The target was E6I44_11725, a UPF0235 family protein from a Chloroflexota bacterium, though the sequence used may cover only one domain.

Target sequence: MLALRRDGERVTFTIRVTSRAAANSVGGERDGALLVRVSAPPVEGKANRAVIVLLAEALGLPKSAVRVERGTTARTKRVSVPRDAEAALQRLTK

The binder was an antibody Fv, with residues numbered sequentially along each chain.

Starting design: VH: QVQLVQSGAEVKKPGSSVKVSCKASGGTFNSFEDSWVRQAPGQGLEWMGWILTNNGDTNYAQKFQGRVIITADESSNTAYMELNSLKSEDTAVYYCAKEVETPRRGRGGISYGGLTIWGQGTMVTVSS VL: DIVLTQTPLSLPVSLGDQASISCRSSQSLLLINGNNYLHWYLQKPGQSPKLLIYKASNRASGVPDRFSGSGSGTDFTLKISRVEAEDLGVYFCSQDYAFSDDTFGAGTKLELK

Co-folded model of the target and the binder:
Amino acid sequence: MLALRRDGERVTFTIRVTSRAAANSVGGERDGALLVRVSAPPVEGKANRAVIVLLAEALGLPKSAVRVERGTTARTKRVSVPRDAEAALQRLTK
Amino acid sequence: QVQLVQSGAEVKKPGSSVKVSCKASGGTFNSFEDSWVRQAPGQGLEWMGWILTNNGDTNYAQKFQGRVIITADESSNTAYMELNSLKSEDTAVYYCAKEVETPRRGRGGISYGGLTIWGQGTMVTVSS
Amino acid sequence: DIVLTQTPLSLPVSLGDQASISCRSSQSLLLINGNNYLHWYLQKPGQSPKLLIYKASNRASGVPDRFSGSGSGTDFTLKISRVEAEDLGVYFCSQDYAFSDDTFGAGTKLELK
Repeated sequence: MLALRRDGERVTFTIRVTSRAAANSVGGERDGALLVRVSAPPVEGKANRAVIVLLAEALGLPKSAVRVERGTTARTKRVSVPRDAEAALQRLTK
Repeated sequence: QVQLVQSGAEVKKPGSSVKVSCKASGGTFNSFEDSWVRQAPGQGLEWMGWILTNNGDTNYAQKFQGRVIITADESSNTAYMELNSLKSEDTAVYYCAKEVETPRRGRGGISYGGLTIWGQGTMVTVSS
Repeated sequence: DIVLTQTPLSLPVSLGDQASISCRSSQSLLLINGNNYLHWYLQKPGQSPKLLIYKASNRASGVPDRFSGSGSGTDFTLKISRVEAEDLGVYFCSQDYAFSDDTFGAGTKLELK
């Protein structure tokens, strides 16, 4: 079960990033976090861009609507999206 | 209508630094990233780096790593590119450009990619 | 870095000709969600670049339908069905694939014979 925090107009959740995957993808859940897979490790400065692009595409959102909190690690990130995307987000955990 | 207006042309000596500004005006818009691209006389386009508008993360082309600093001031809608340790090979027109998102009902705009709005360019001449 | 190779580098035409410009990428620009992160720009003399085609095949706002983009993965083409005088200039392909630094092709100069 994906752990969600609902803050007004947004929901916040954790992602876990797995590098060196066969393809770049989003889906599944482990320990309350949404799984994000990348084919190569993001280079310094690129990690959040890659996550934002993958999540925005998977959720049908504009990239500016996906927010990654500063100070997160390369592997574990806190992310917020508009609250009306919650159903789409839950579908990704299956 | 969003416009990007850049600071004026500069003449610099080798070893010095330049800081080019890029102010967005003319409406309300959503943007994902601000990019900087340069073009030496008679040459093609060369990407220098970007800054993400929502969190300030940067990425610089390897060629410029350690010499370029890209920043943004949200309160003034202005981005900056600073290039240090200038050489004659840095003589170029410097462009700022933005990926601006198109409107979409219910969730704001959707970005389809590409640099949709470009500044007018800033000529930087490096000579002794 | 992802290398974009444009051909030809110079394309002489007469007004009314069809024109075709190729961009080949050293890596696939296709993300698993179906999008190709390849864009086309036109730079007219003395002007800033202007976006023509985004994500391989989509015309940007205000771009005439004589411009079309096609291709996927590593091979992309920009076509102009009937060249007009305002189409002259240098065409660049560009990629912003999320896991690499952005790059541009070297450009194709569309010019009168």

The target site centred on a helical stretch from N48 to A58, flanked by G45 and K46 on one side and L61 to V68 on the other. It also included N24 to V26, V38, D84 and L92. Every structure and binding outcome here was computed, and nothing was measured. Each mutant was compared with the parent, meaning the best design up to that point.

## Mutant 1: heavy-chain G109

G to F at heavy-chain position 109, in CDR-H3, left predicted binding about the same. The glycine had only grazed target P62, whereas the phenylalanine rested against it. Aromatic rings often pair well with proline, but this contact brought no clear benefit, and the starting design remained the parent.

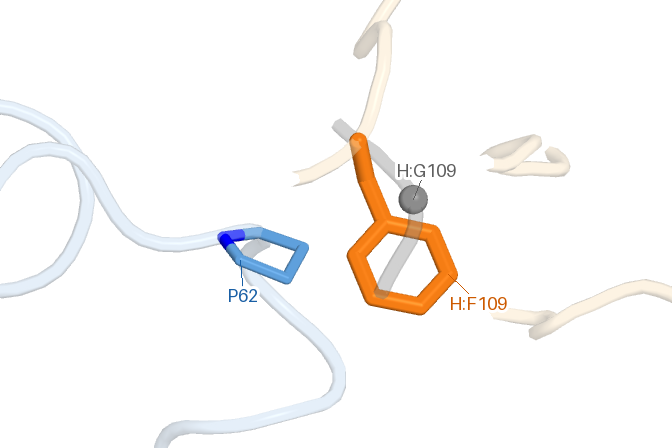
G to F at heavy-chain position 109 beside target P62, with the old side chain in gray, the new one in orange and target residues in blue. Throughout, dashed lines are the polar contacts of just the one model drawn; the text follows the consensus of the predictions, so the two can differ.

## Mutant 2: heavy-chain L52

Changing L to K at heavy-chain position 52, in CDR-H2, gave a far poorer predicted binder. The leucine had lain against target R49, and with lysine the complex could not be modelled reliably. Replacing a snug hydrophobic neighbour of arginine with another positive charge was a plausible cause.

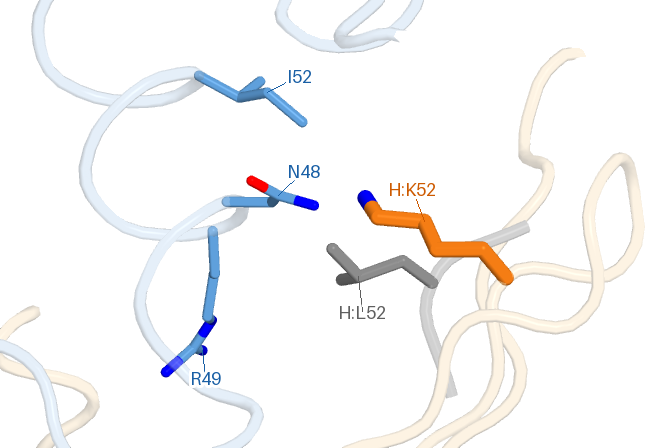
L to K at heavy-chain position 52, overlaid on the parent's pose, with target N48, R49 and I52.

## Mutant 3: light-chain D102

With D to H at light-chain position 102, in CDR-L3, the design was much more likely to bind, by the model. The aspartate had formed a salt bridge with target R49, which the histidine scarcely reached. Elsewhere, heavy-chain R104 gained a salt bridge to target D84. Around target E57, light-chain N33 gained a hydrogen bond to the backbone and light-chain K55 lost its salt bridge.

The local contact did not explain the gain. Perhaps R49, also served by heavy-chain E33, could spare an acidic partner, letting the loops settle differently. This mutant became the parent.

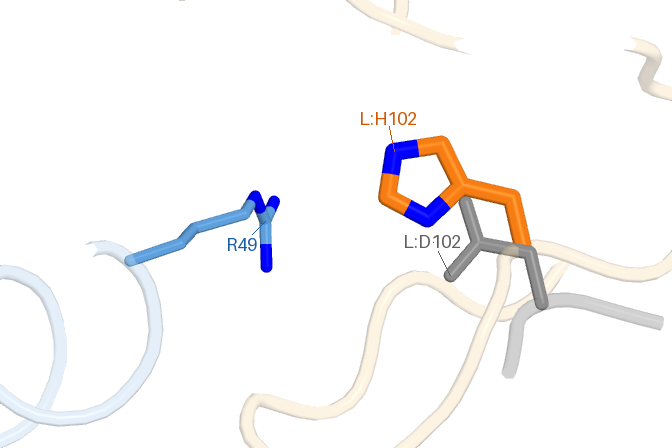
D to H at light-chain position 102, with target R49.

## Mutant 4: heavy-chain E99

E to R at heavy-chain position 99, in CDR-H3, was predicted to destabilize the complex severely. The glutamate had made a salt bridge with target K63, and the mutant yielded no dependable binding pose. Reversing the charge presumably deprived the lysine of its counter-charge and added repulsion.

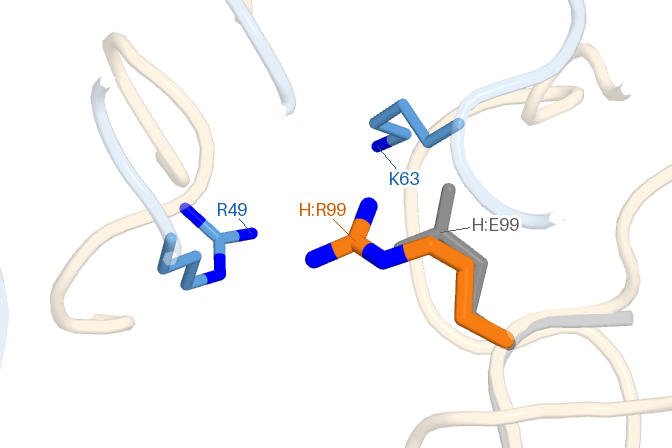
E to R at heavy-chain position 99, overlaid on the parent's pose, with target R49 and K63.

## Mutant 5: heavy-chain F32

The mutation F to E at heavy-chain position 32, in CDR-H1, made binding far less likely, by the model. The ring had nestled among target R49, I52 and K63, while the glutamate mutant could not be placed with confidence. Despite the positive charges nearby, this spot probably needed a nonpolar surface to cover I52 and the hydrocarbon stems of the basic residues.

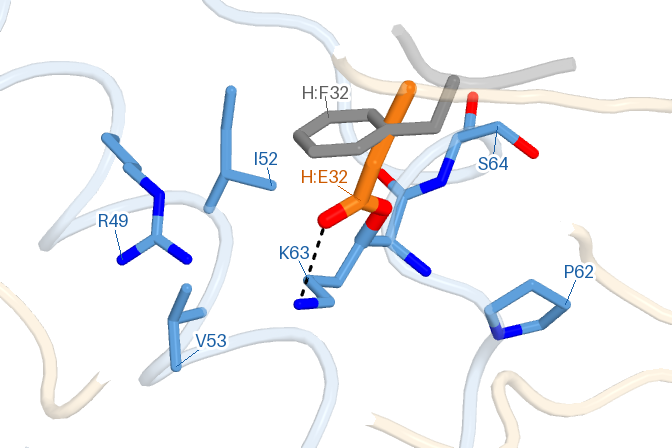
F to E at heavy-chain position 32, with target R49, I52, V53 and P62 to S64.

## Mutant 6: heavy-chain E99

E to P at heavy-chain position 99 produced a much poorer predicted binder. Proline could not replace the salt bridge to target K63, and no trustworthy pose emerged. It may also have strained the base of CDR-H3, though loss of the acid was the feature shared with the arginine mutant.

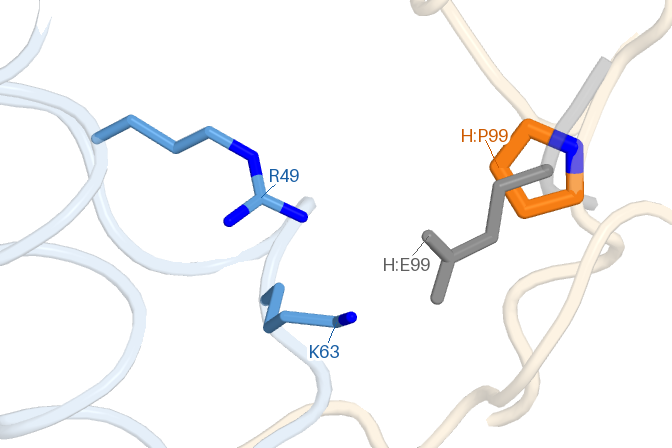
E to P at heavy-chain position 99, overlaid on the parent's pose, with target R49 and K63.

## Mutant 7: heavy-chain L52

Substituting L to V at heavy-chain position 52 was predicted to destabilize the complex greatly. Unlike leucine, valine kept no consistent contact with target R49 or any other target residue. Nearby, heavy-chain W50 lost contact with target K46. Hydrophobicity alone was evidently insufficient, and the shorter side chain probably lacked the reach.

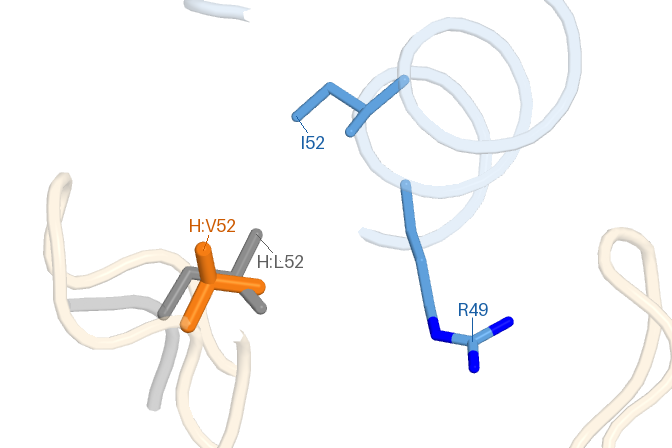
L to V at heavy-chain position 52, with target R49 and I52.

## Mutant 8: heavy-chain L52

By the model, L to W at heavy-chain position 52 left the design far less likely to bind. Leucine's packing against target R49 gave way to an unresolved pose, perhaps because the indole was too bulky. Together, the substitutions here suggested a space closely matched to leucine in size and character.

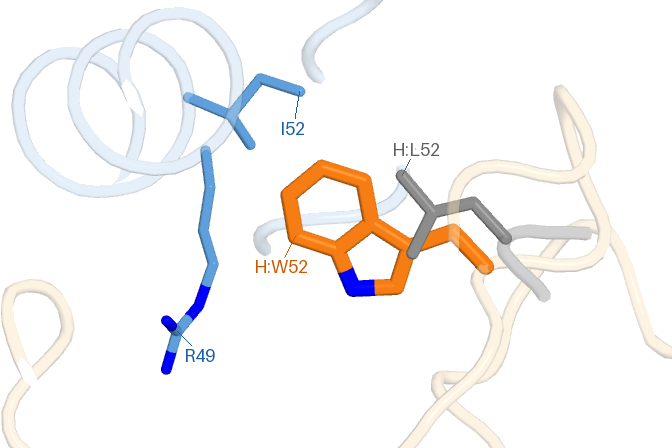
L to W at heavy-chain position 52, with target R49 and I52.

## Mutant 9: heavy-chain D57

A much poorer predicted binder came from D to T at heavy-chain position 57, in CDR-H2. The aspartate had hydrogen-bonded to target N48 and formed a salt bridge with target R70. Threonine kept the N48 bond and touched target G45, but lost the bridge. Removing a negative charge beside this basic surface may have been the cost.

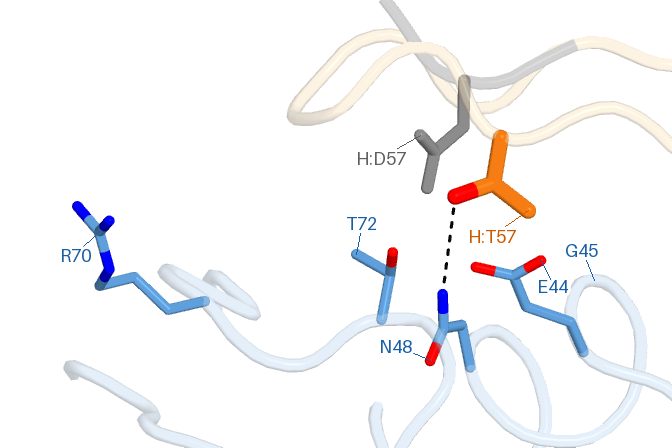
D to T at heavy-chain position 57, with target E44, G45, N48, R70 and T72.

## Mutant 10: light-chain L31

L to A at light-chain position 31, in CDR-L1, was predicted to destabilize the complex sharply. Leucine had covered target L54 and E57, whereas alanine made no lasting contact. Light-chain N35 also lost its hydrogen bond to target E57. The leucine likely anchored this loop on the helix.

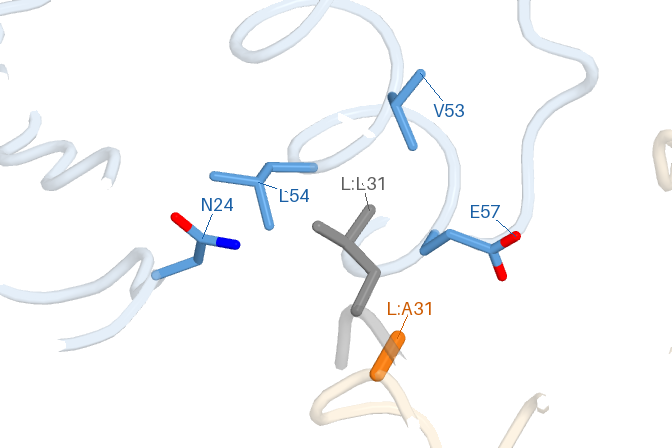
L to A at light-chain position 31, with target N24, V53, L54 and E57.

## Mutant 11: light-chain I32

The mutant with I to V at light-chain position 32 was a poorer predicted binder. Isoleucine had touched target N24, E57 and A58, but valine retained only N24. Neighbouring CDR-L1 residues also lost contacts with target E57, suggesting that a single methyl group helped seat the loop.

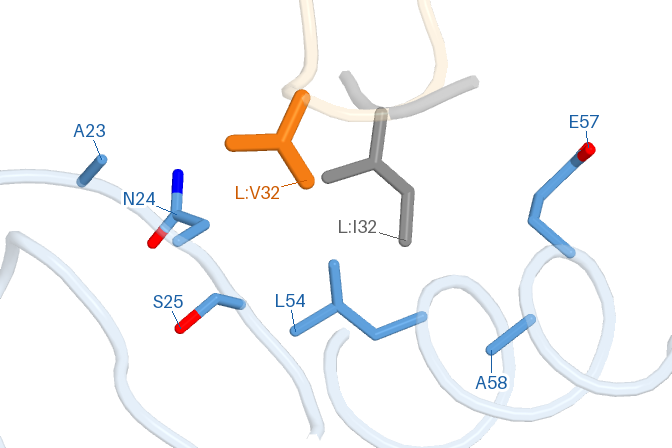
I to V at light-chain position 32, with target A23 to S25, L54, E57 and A58.

## Mutant 12: heavy-chain G109

G to Q at heavy-chain position 109 made no appreciable difference to predicted binding. Neither residue held a stable contact with the target. As with phenylalanine, the position appeared peripheral and tolerant, and the parent was kept.

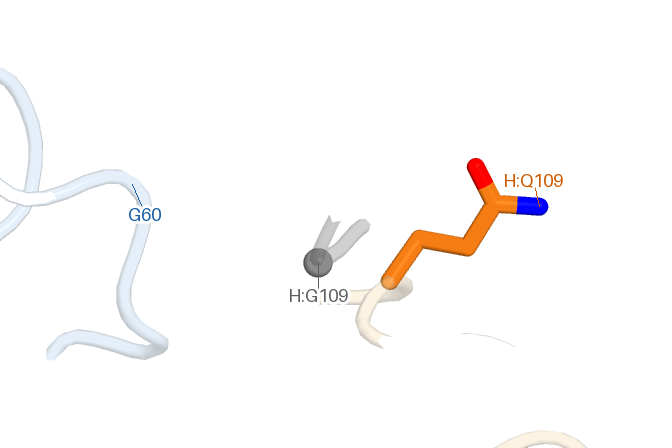
G to Q at heavy-chain position 109, with target G60.

## Mutant 13: heavy-chain E99

After E to Q at heavy-chain position 99, binding was far less likely, by the model. The salt bridge to target K63 became a neutral hydrogen bond, and an added bond from heavy-chain S111 to that lysine did not compensate. Because glutamine nearly matches glutamate in shape, this pointed to the negative charge as what every substitution here had lacked.

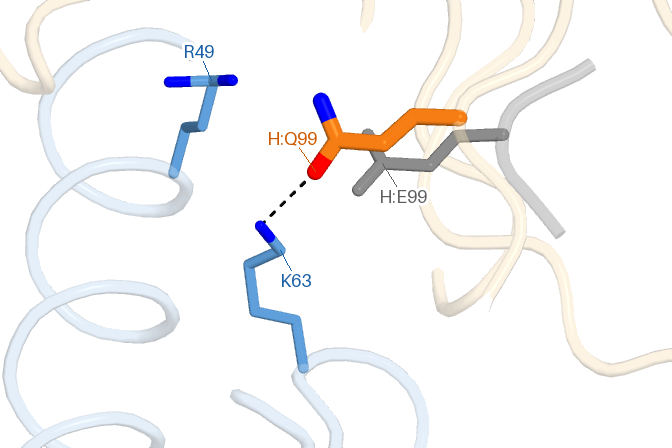
E to Q at heavy-chain position 99, with target R49 and K63.

## Mutant 14: heavy-chain D57

D to E at heavy-chain position 57 was predicted to leave the complex about as stable as before, so the parent stood. Glutamate kept the hydrogen bond to target N48 but, like threonine, lost the salt bridge to target R70. That bridge therefore seemed dispensable, and the acidic character shared by aspartate and glutamate better explained the pattern.

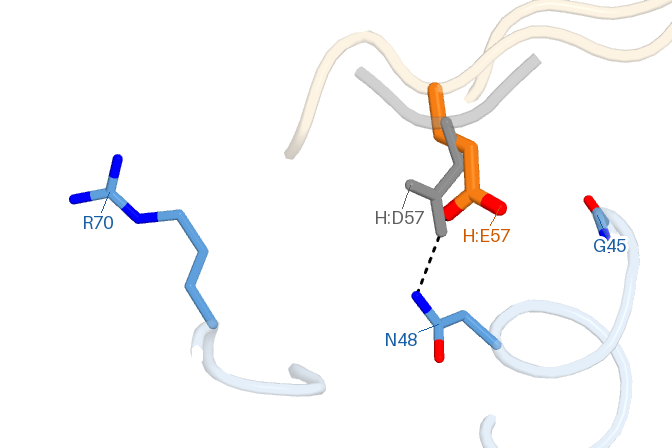
D to E at heavy-chain position 57, with target G45, N48 and R70.

## Mutant 15: light-chain N33

Introducing N to R at light-chain position 33, in CDR-L1, gave a better predicted binder. Asparagine had hydrogen-bonded to the backbone of target E57. Arginine bonded to E57 through its own backbone and lay against target E57 and A58. Light-chain G34 added a backbone hydrogen bond to E57, while light-chain N35 lost a bond to it.

The arginine formed no salt bridge, so the gain probably came from packing and a reseated loop. This mutant became the parent.

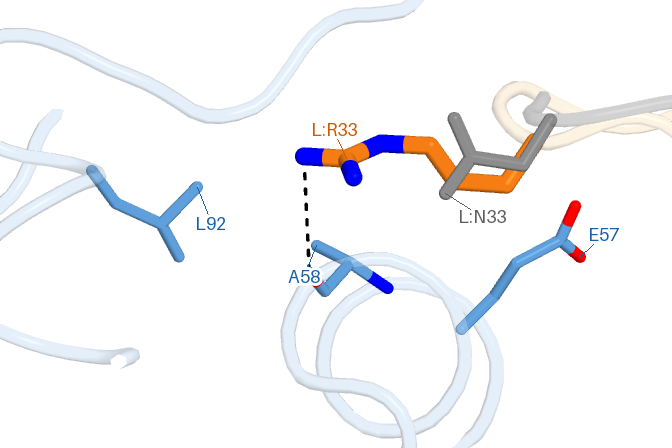
N to R at light-chain position 33, with target E57, A58 and L92.

## Mutant 16: heavy-chain N54

Predicted binding was essentially unchanged by N to L at heavy-chain position 54, in CDR-H2. Asparagine had leaned on target R67, while leucine only brushed target S64 and R67. This contact apparently contributed little, and the mutation was not carried forward.

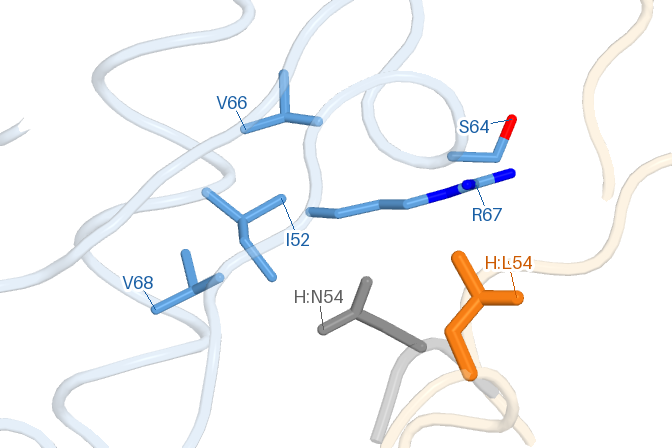
N to L at heavy-chain position 54, with target I52, S64 and V66 to V68.

## The final design

The best design was mutant 15, carrying D to H at light-chain position 102 and N to R at light-chain position 33. It was a far better predicted binder than the starting design, with a confidently modelled interface.

Final design: VH: QVQLVQSGAEVKKPGSSVKVSCKASGGTFNSFEDSWVRQAPGQGLEWMGWILTNNGDTNYAQKFQGRVIITADESSNTAYMELNSLKSEDTAVYYCAKEVETPRRGRGGISYGGLTIWGQGTMVTVSS VL: DIVLTQTPLSLPVSLGDQASISCRSSQSLLLIRGNNYLHWYLQKPGQSPKLLIYKASNRASGVPDRFSGSGSGTDFTLKISRVEAEDLGVYFCSQDYAFSDHTFGAGTKLELK

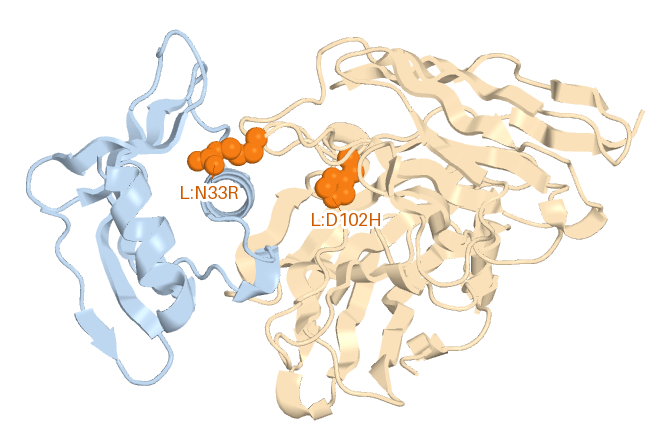
The final complex, with the target in pale blue, the binder in pale orange and side chains that differ from the start as orange spheres.

## What the target wanted

On the heavy chain, the predictions favored an aromatic ring at position 32 against target R49, I52 and K63, and leucine at 52 against R49. They also favored glutamate at 99 to pair with target K63, and either acid at 57 near target N48. Heavy-chain positions 54 and 109 tolerated the changes tried.

On the light chain, they favored full-sized aliphatic residues at 31 and 32 against target L54, E57 and A58, with arginine at 33 and the loop backbone bonding to E57. Histidine was preferred to aspartate at 102, so not every salt bridge was worth keeping.

The predictions argued against charging the hydrophobic heavy-chain contacts, resizing heavy-chain L52, trimming the CDR-L1 anchors, or removing the negative charge at heavy-chain position 57 or 99.